# Tuning a minibinder against ribonuclease H

The starting design was a helical minibinder of 68 residues that laid its third helix along ribonuclease H, the enzyme that cuts the RNA strand of RNA–DNA hybrids. Every structure and binding effect described here was computed, not measured.

Target sequence: MAYRPVPMPAAARPRRRPSPKLAGALPEVRPGEVVIWTDGACQGNPGPGGWAAILADDAGAVVAERSGGSPATTNNIMEMTAALEGLRALPAGARAVVVTDSRYLHDGMTSWLAGWKKRGWKTAGGDPVKNQELWQALEAEAGRLAQVRWHWVRGHVGTELNERADQLAVAAAAAAAGRD

Starting binder: QDVIDAIPKDDLASIMAKNLRRFIKALAEMAAGGGKNIAAYVEKLKGLVDDFKAELFDKADEEQTKKQ

This is the structural model for those sequences.
């Protein structure tokens, strides 16, 4: 392994109001990160669904692909499953950014999870948290890695890998529908 | 707005009414306490907003799945 220079320290950020950034823009990939492009698809409520995760290195080269289906599921469950299986494909100590068009998944992992854990997996209103087991699995798999960032994009933003993940998820949903 | 548009109006009204009742109850309790424990009530109110968002996103997803 070639020795590389230590990265320059980050300059202190000037004190000023943050400018609004375009929500749903593509992620900035950091050196050494694996990007996990995810998508889920579903044909009913509940109904046949599919999920896909495409893992790319920091240069954009695909290093792994995963996909699968379920005969009776929801799109939210497929989106969460795509992220879960993408994380599972990485070794402990990896650094990843999960790219999703699901605000449910993104906000759950970045904003709601802490409160749910504090309340013993009850909402503030006192209800059991929906999809609790899947949220717990996501947290466990993310915790196995050195770092996981969660990045939301608008649906169909139009990168090659985002569209490929969509196509794989749709194909998996169709396959699940054909099996039963 | 896109989330709201995906939800049938009767379901949206039910979700809103439930969450609004919980929000109003928390505000009334805070007011009855004369301003004591404001930090605890702010945390409760933030949690209720999160509950509302989670329920909306989940319902909108189910409705969009049914259509496609």
């Amino acid at each position: 392994m070639a020795y590389r220079p230590v990265p320059m320290p980050a300059a202190a950020r000037p004190r000023r109001r943050p400018s609004p950034k375009l929500a749903g823009a593509l992620p900035e990939v950091r050196p050494g990160e694996v990007v996990i492009w995810t998508d889920g698809a579903c044909q009913g409520n509940p109904g046949p669904g599919g999920w896909a995760a495409i893992l790319a290195d920091d240069a954009g080269a695909v290093v792994a692909e995963r996909s699968g289906g379920s005969p009776a599921t929801t799109n939210n469950i497929m989106e969460m499953t795509a992220a879960l299986e993408g994380l599972r494909a990485l070794p402990a100590g990896a650094r990843a950014v999960v790219v999703t068009d699901s605000r449910y998944l993104h906000d759950g992992m970045t904003s709601w999870l802490a409160g749910w854990k504090k309340r013993g997996w009850k909402t503030a209103g006192g209800d059991p948290v929906k999809n609790q087991e899947l949220w717990q699995a996501l947290e466990a798999e993310a915790g196995r890695l050195a770092q996981v960032r969660w990045h939301w994009v608008r649906g169909h933003v139009g990168t090659e890998l985002n569209e490929r993940a969509d196509q794989l998820a749709v194909a998996a949903a169709a396959a699940a529908a054909g099996r039963d | 707005q896109d989330v709201i548009d995906a939800i049938p109006k009767d379901d949206l009204a039910s979700i809103m009414a439930k969450n609004l009742r919980r929000f109003i109850k928390a505000l009334a309790e805070m007011a009855a306490g004369g301003g004591k424990n404001i930090a605890a009530y702010v945390e409760k109110l933030k949690g209720l907003v999160d509950d509302f968002k989670a329920e909306l996103f989940d319902k909108a997803d189910e409705e969009q799945t049914k259509k496609q």

Early in helix 3, the binder's Lys44, Leu48 and Asp51 met a target loop around Ala124, joined by Arg22 from helix 2. Midway along, the binder's Asp50, Ala54 and Phe57 rested against target Trp112. Farther on, the binder's Asp58, Asp61 and Glu62 faced a polar patch that included target Asn45, Asn75 and Asn76.

Each mutant was built from, and compared with, the best design so far: the incumbent.

## R22K and L48K

The first mutant combined R22K and L48K, and the predicted call was greatly reduced binding. Binder Arg22 had touched target Gly125 and formed a salt bridge with Asp127, while binder Leu48 sat against target Ala124. The mutant had no reliable bound arrangement, so the damage could not be divided between the substitutions.

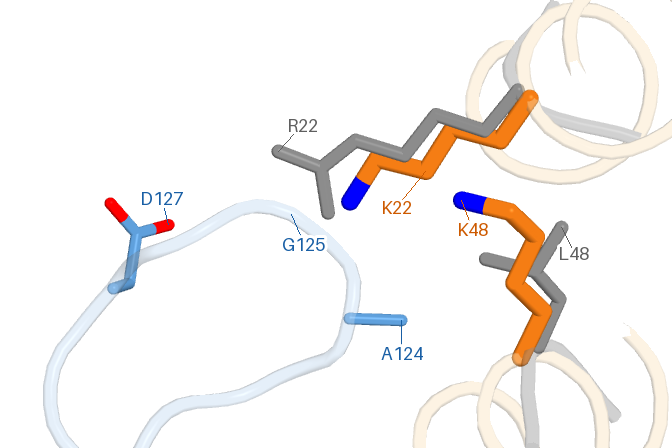
R22K and L48K near target Ala124, Gly125 and Asp127, with old side chains in gray, new ones in orange and target residues in blue. Dashes in these pictures mark polar contacts in a single prediction; the description keeps to bonds found in a majority of the models.

## G47A

With G47A, the binder was expected to bind less readily. The glycine had only grazed target Arg119 and Ala124, and alanine grazed Arg119 alone. Elsewhere, binder Arg22 lost its salt bridge, Lys44 its packing and Asp51 its hydrogen bond to target Gly125. Even a methyl group may have been enough to unsettle helix 3 against the loop.

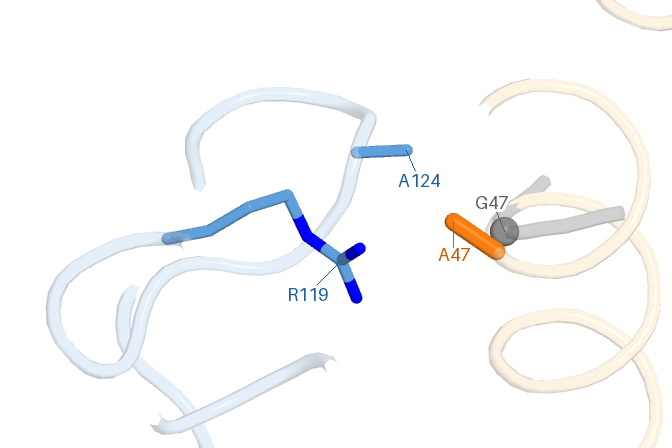
G47A beside target Arg119 and Ala124.

## E43D

The effect of E43D was predicted engagement comparable to the incumbent's. The shorter acid kept the salt bridge to target Lys118 and added a salt bridge and a backbone hydrogen bond to Arg119. These brought no evident benefit, perhaps because water competes well for such groups, and the starting design stayed.

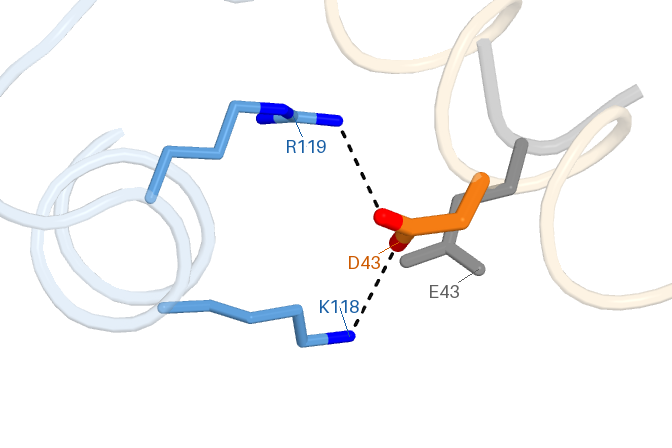
E43D with target Lys118 and Arg119.

## D58L and E62R

D58L and E62R together yielded a binder modelled as equivalent to the incumbent, and were not kept. Binder Leu58 lay against target Tyr104 and Lys130, giving up the aspartate's salt bridge to Lys130 and hydrogen bond to Asn76. Binder Arg62 stayed on target Asn45 and added a backbone hydrogen bond. Gains and losses may have cancelled.

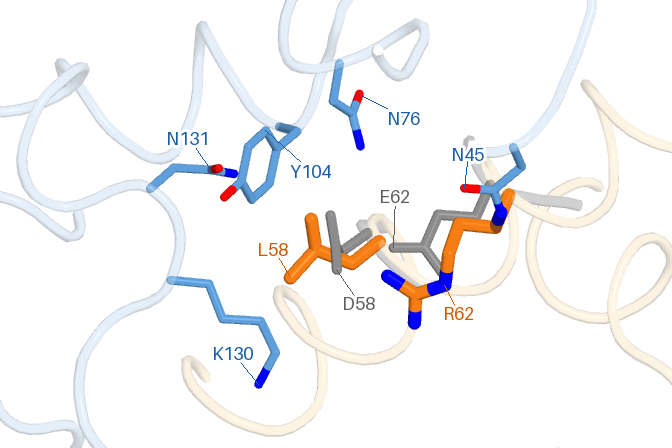
D58L and E62R among target Asn45, Asn76, Tyr104 and Lys130.

## D51E

For D51E, the prediction was a steep drop in binding. Binder Asp51 had nestled against target Thr123 and Ala124, hydrogen bonding to the backbone of Ala124 and Gly125. The mutant could not be placed with confidence. Since glutamate keeps the charge but adds a methylene, the loop probably required aspartate's exact reach.

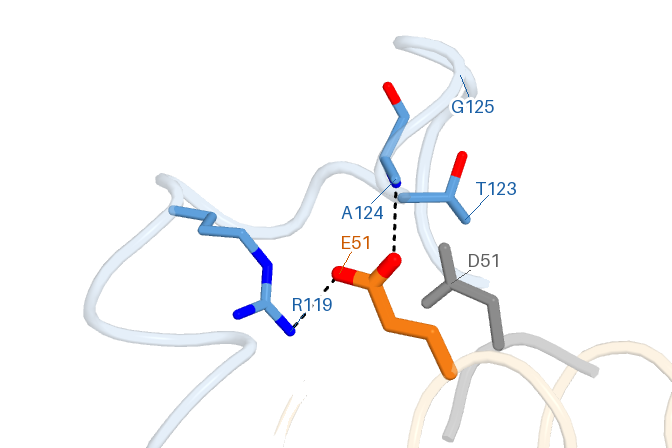
D51E beside target Thr123, Ala124 and Gly125.

## F57R

Carrying F57R, the binder was predicted to bind far less readily. The phenylalanine ring had lain against target Arg103, Tyr104 and Trp112, and no dependable pose emerged without it. Losing aromatic packing while bringing a positive charge near target Arg103 was a plausible cause.

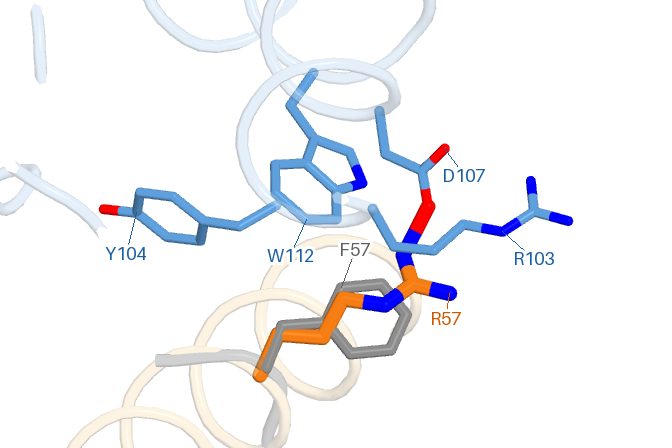
F57R among target Arg103, Tyr104, Asp107 and Trp112.

## D50L

Under D50L, computed engagement fell relative to the incumbent. Binder Asp50 had leaned on target Trp112, seemingly a good partner for leucine, yet the mutant's placement was uncertain. The contacts did not explain the loss.

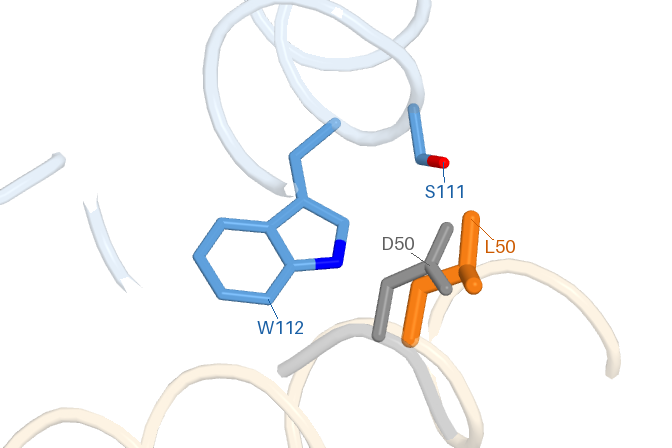
D50L next to target Ser111 and Trp112.

## K25P and T65S

K25P with T65S yielded a predicted match for the incumbent, which stayed in place. Binder position 25 made no lasting target contact as either lysine or proline, although proline usually strains a helix. At binder position 65, serine touched target Asn75 where threonine had touched Cys42 and Gly44, suggesting some freedom in this tail.

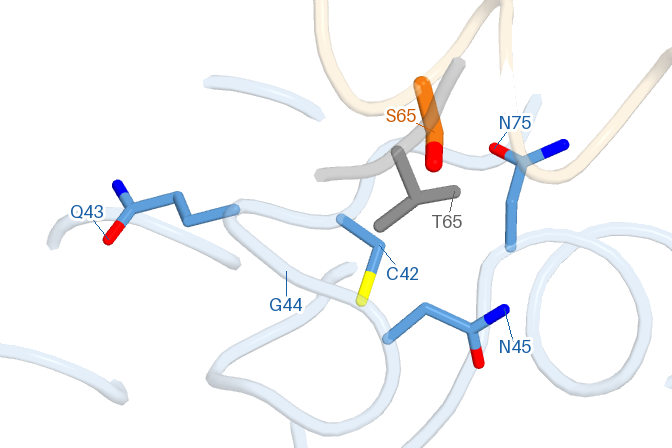
T65S near target Cys42, Gly44 and Asn75.

## D51E and F57H

Next came D51E paired with F57H, and the predicted call was much weaker binding. Binder Asp51 had held the target loop and Phe57 the aromatic patch; with both changed, no trustworthy pose remained. D51E had been very damaging alone, so this said little about histidine.

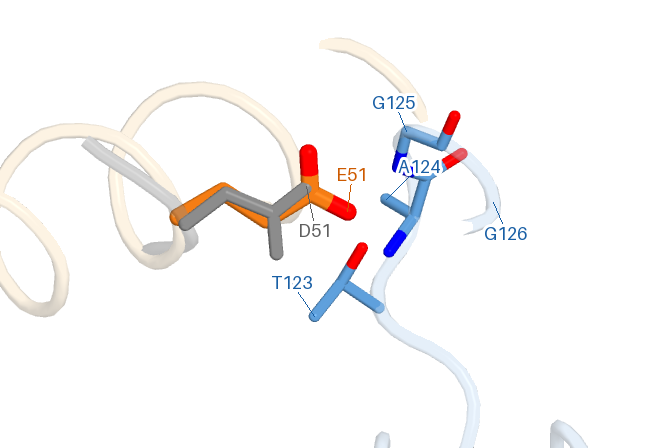
D51E, laid onto the earlier design's pose, with target Thr123, Ala124, Gly125 and Gly126.

## E62N

With E62N, the binder was expected to bind more readily, and this mutant became the incumbent. Glutamate had simply rested on target Asn45. Asparagine kept that contact, added one with target Asn76, and hydrogen bonded to the backbone of Asn75 and Asn76. A short amide, able to both donate and accept hydrogen bonds, apparently suited this patch.

The neighbors adjusted too. Binder Asp58 gained a backbone hydrogen bond to target Asn76, while binder Asp61 traded its packing on that residue for hydrogen bonds to target Asn75 and Ser102.

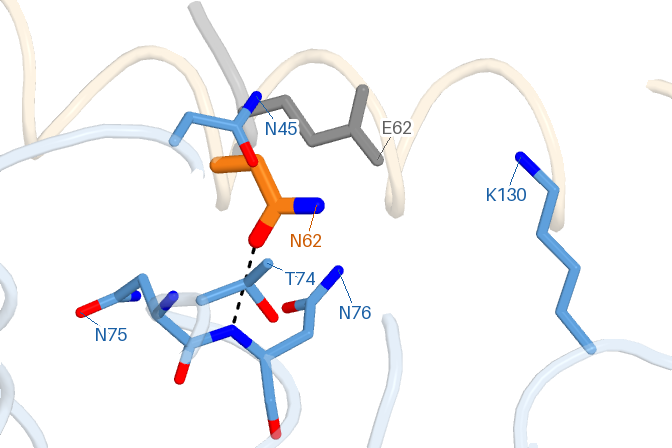
E62N among target Asn45, Thr74, Asn75 and Asn76.

## D2E and D61N

After D2E and D61N, modelled engagement was comparable to the new incumbent's, and neither was retained. Either acid at binder position 2 formed a salt bridge with target Arg154. Binder Asn61 gave up the hydrogen bond to target Ser102 and made others to Asn75, Asn76 and Glu79, seemingly an even exchange.

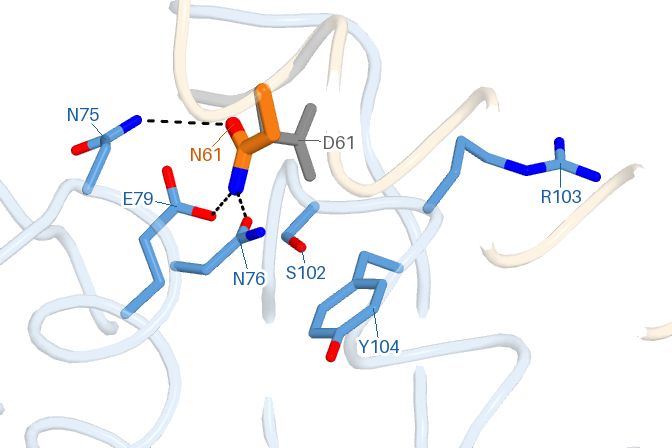
D61N with target Asn75, Asn76, Glu79 and Ser102.

## L48I

L48I, applied to the incumbent, yielded a far looser binder in the prediction. Leucine had sat against target Ala124, which isoleucine hardly reached. Binder Arg22 lost target Gly125 and Asp127, and binder Asp51 stopped packing against target Ala124. New contacts, including a hydrogen bond from Asp51 to target Trp116, did not compensate. Isoleucine branches closer to the backbone, so shape probably mattered more than greasiness.

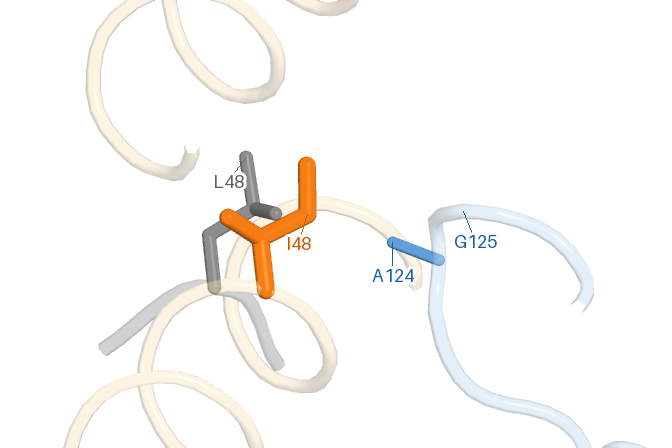
L48I beside target Ala124 and Gly125.

## D50E and D58P

For D50E plus D58P, the computed verdict was sharply reduced binding. Binder Asp50 had touched target Trp112, and binder Asp58 had engaged target Asn76, Tyr104 and Lys130. The mutant found no convincing placement. Proline lacks the backbone hydrogen that a helix relies on and may have distorted helix 3, though D50E could have contributed.

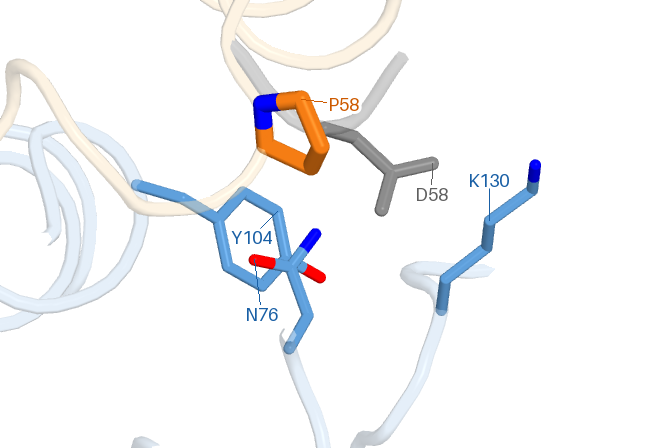
D58P, laid onto the earlier design's pose, with target Asn76, Tyr104 and Lys130.

## A54F and N62T

Given A54F and N62T, the binder was predicted to bind less readily. Where binder Ala54 had touched only target Trp112, phenylalanine also reached Tyr104, Trp116, Val129 and Lys130. But binder Thr62 merely brushed target Asn45, without the asparagine's hydrogen bonds, and binder Asp58 lost its bonds to target Asn76. Either substitution could have been responsible for the decline.

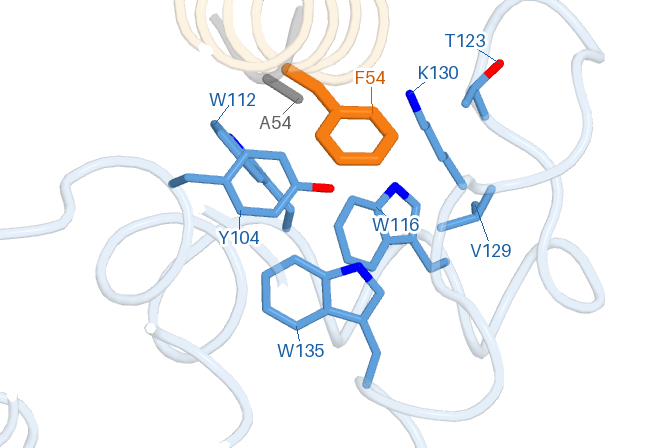
A54F among target Tyr104, Trp112, Trp116, Val129 and Lys130.

## E43V and A54W

With E43V and A54W, predicted engagement dropped far below the incumbent's, and the pose became uncertain. Binder Glu43 had only skimmed target Arg119, whereas binder Ala54 sat directly against target Trp112. Crowding by the bulky tryptophan seemed the likelier cause, but it was not tested alone.

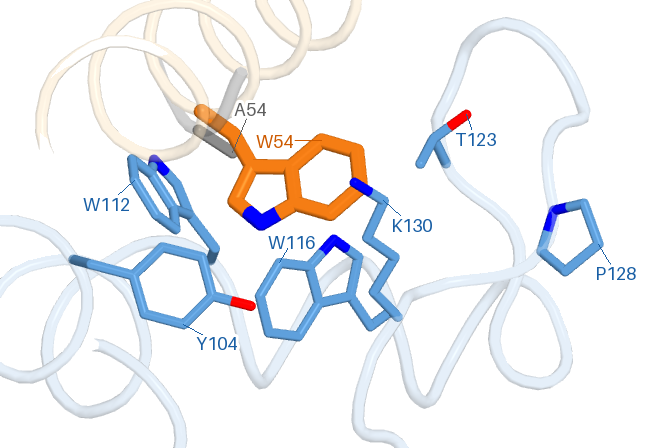
A54W near target Tyr104, Trp112 and Trp116.

## E43R and D61P

E43R and D61P yielded a much looser modelled binder. Binder Arg43 came close to the like charge of target Lys118, and binder Pro61 lost the aspartate's hydrogen bonds to target Asn75 and Ser102. The whole pose shifted, and binder Asn62 came away from target Asn45. Repulsion and a disturbed helix were both plausible explanations.

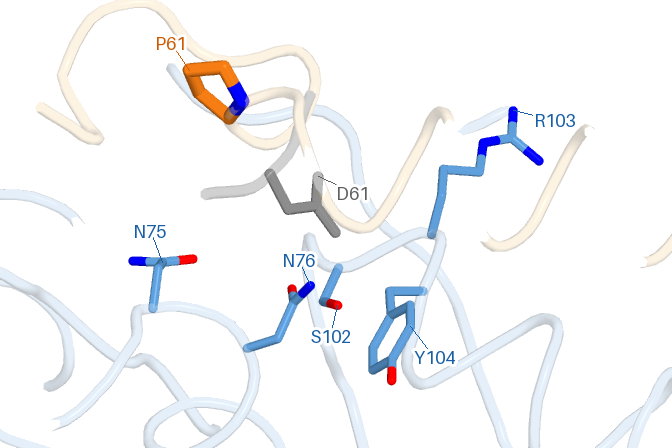
D61P beside target Asn75, Asn76 and Ser102.

## N62D

The predicted call on N62D was reduced binding. Aspartate touched and hydrogen bonded to target Asn45 but lacked asparagine's bonds to the backbone of Asn75 and Asn76. Binder Asp61 also lost its backbone hydrogen bond to target Asn75. As the two side chains are nearly the same size, asparagine's advantage probably lay in its neutral amide as well as its length.

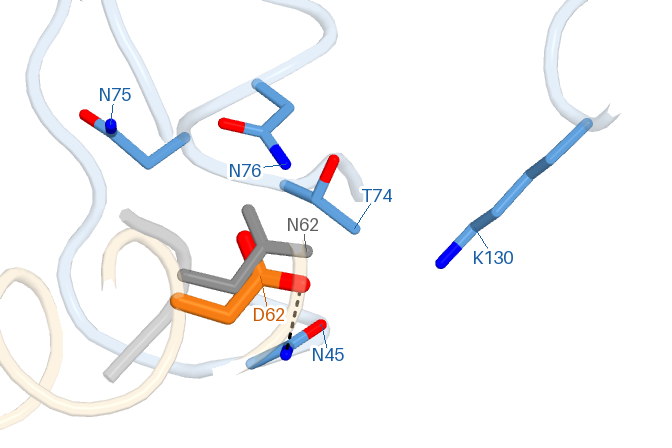
N62D with target Asn45, Asn75 and Asn76.

## D61E and K66A

With D61E and K66A, the binder was expected to bind more readily, and both were kept. Binder Glu61 preserved the bonds to target Asn75 and Ser102, settled against Ser102, and added hydrogen bonds to the backbone of Arg103 and Tyr104. Binder Ala66 grazed target Cys42 and Gln43, where lysine had made no lasting contact. Elsewhere, binder Glu63 gained a hydrogen bond to target Asn45, and binder Asp2 lost its salt bridge. Glutamate's longer reach was an appealing explanation, but neither substitution was tested alone.

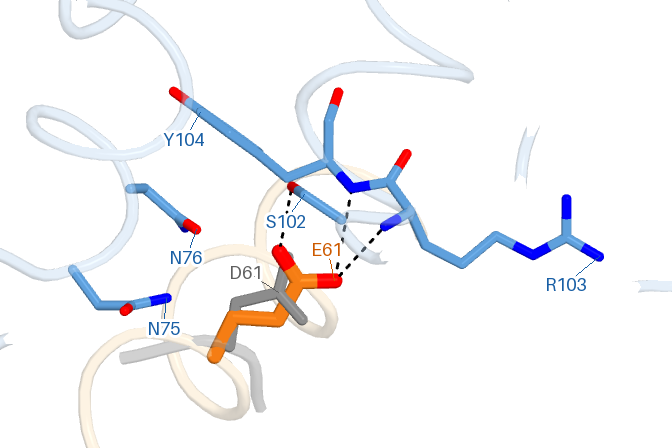
D61E among target Asn75, Ser102, Arg103 and Tyr104.

## What this target wants from a binder

The best design overall carried D61E, E62N and K66A. It was predicted to bind far better than the start, with a confidently modelled interface. In its tail, Lys67 formed salt bridges with target Asp39, Glu79 and Asp101 and touched His156, though no mutant probed that lysine.

Final binder: QDVIDAIPKDDLASIMAKNLRRFIKALAEMAAGGGKNIAAYVEKLKGLVDDFKAELFDKAENEQTAKQ

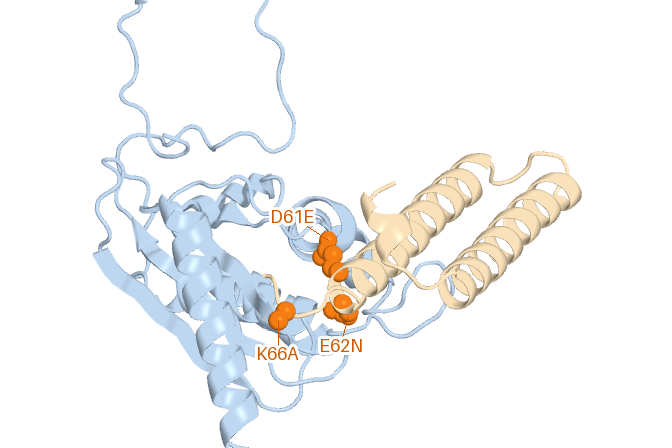
The final complex, with the target in pale blue, the binder in pale orange and side chains that differ from the start as orange spheres.

The predictions favored a precise fit to the target loop around Ala124: glycine at binder position 47, leucine at 48 and aspartate at 51. Even conservative substitutions there were costly. Binder Arg22 reached the same loop, and its salt bridge vanished in both G47A and L48I.

Against target Tyr104 and Trp112, they favored keeping binder Phe57 and Asp50. Alanine was the safer choice at 54, since both mutants with a large aromatic there fared worse, albeit with a second substitution present.

At the polar patch, they favored side chains that hydrogen bond to the target's backbone: asparagine at binder position 62, the only gain traced to a single substitution, and glutamate at 61, in company with alanine at 66. Binder position 58 accepted leucine in one pairing, and positions 2, 25, 43 and 65 each tolerated some change.

The predictions argued against prolines in helix 3, arginine at 57 and an acid at 62. They also cautioned against adding contacts for their own sake, since several mutants made new ones without any predicted gain in binding.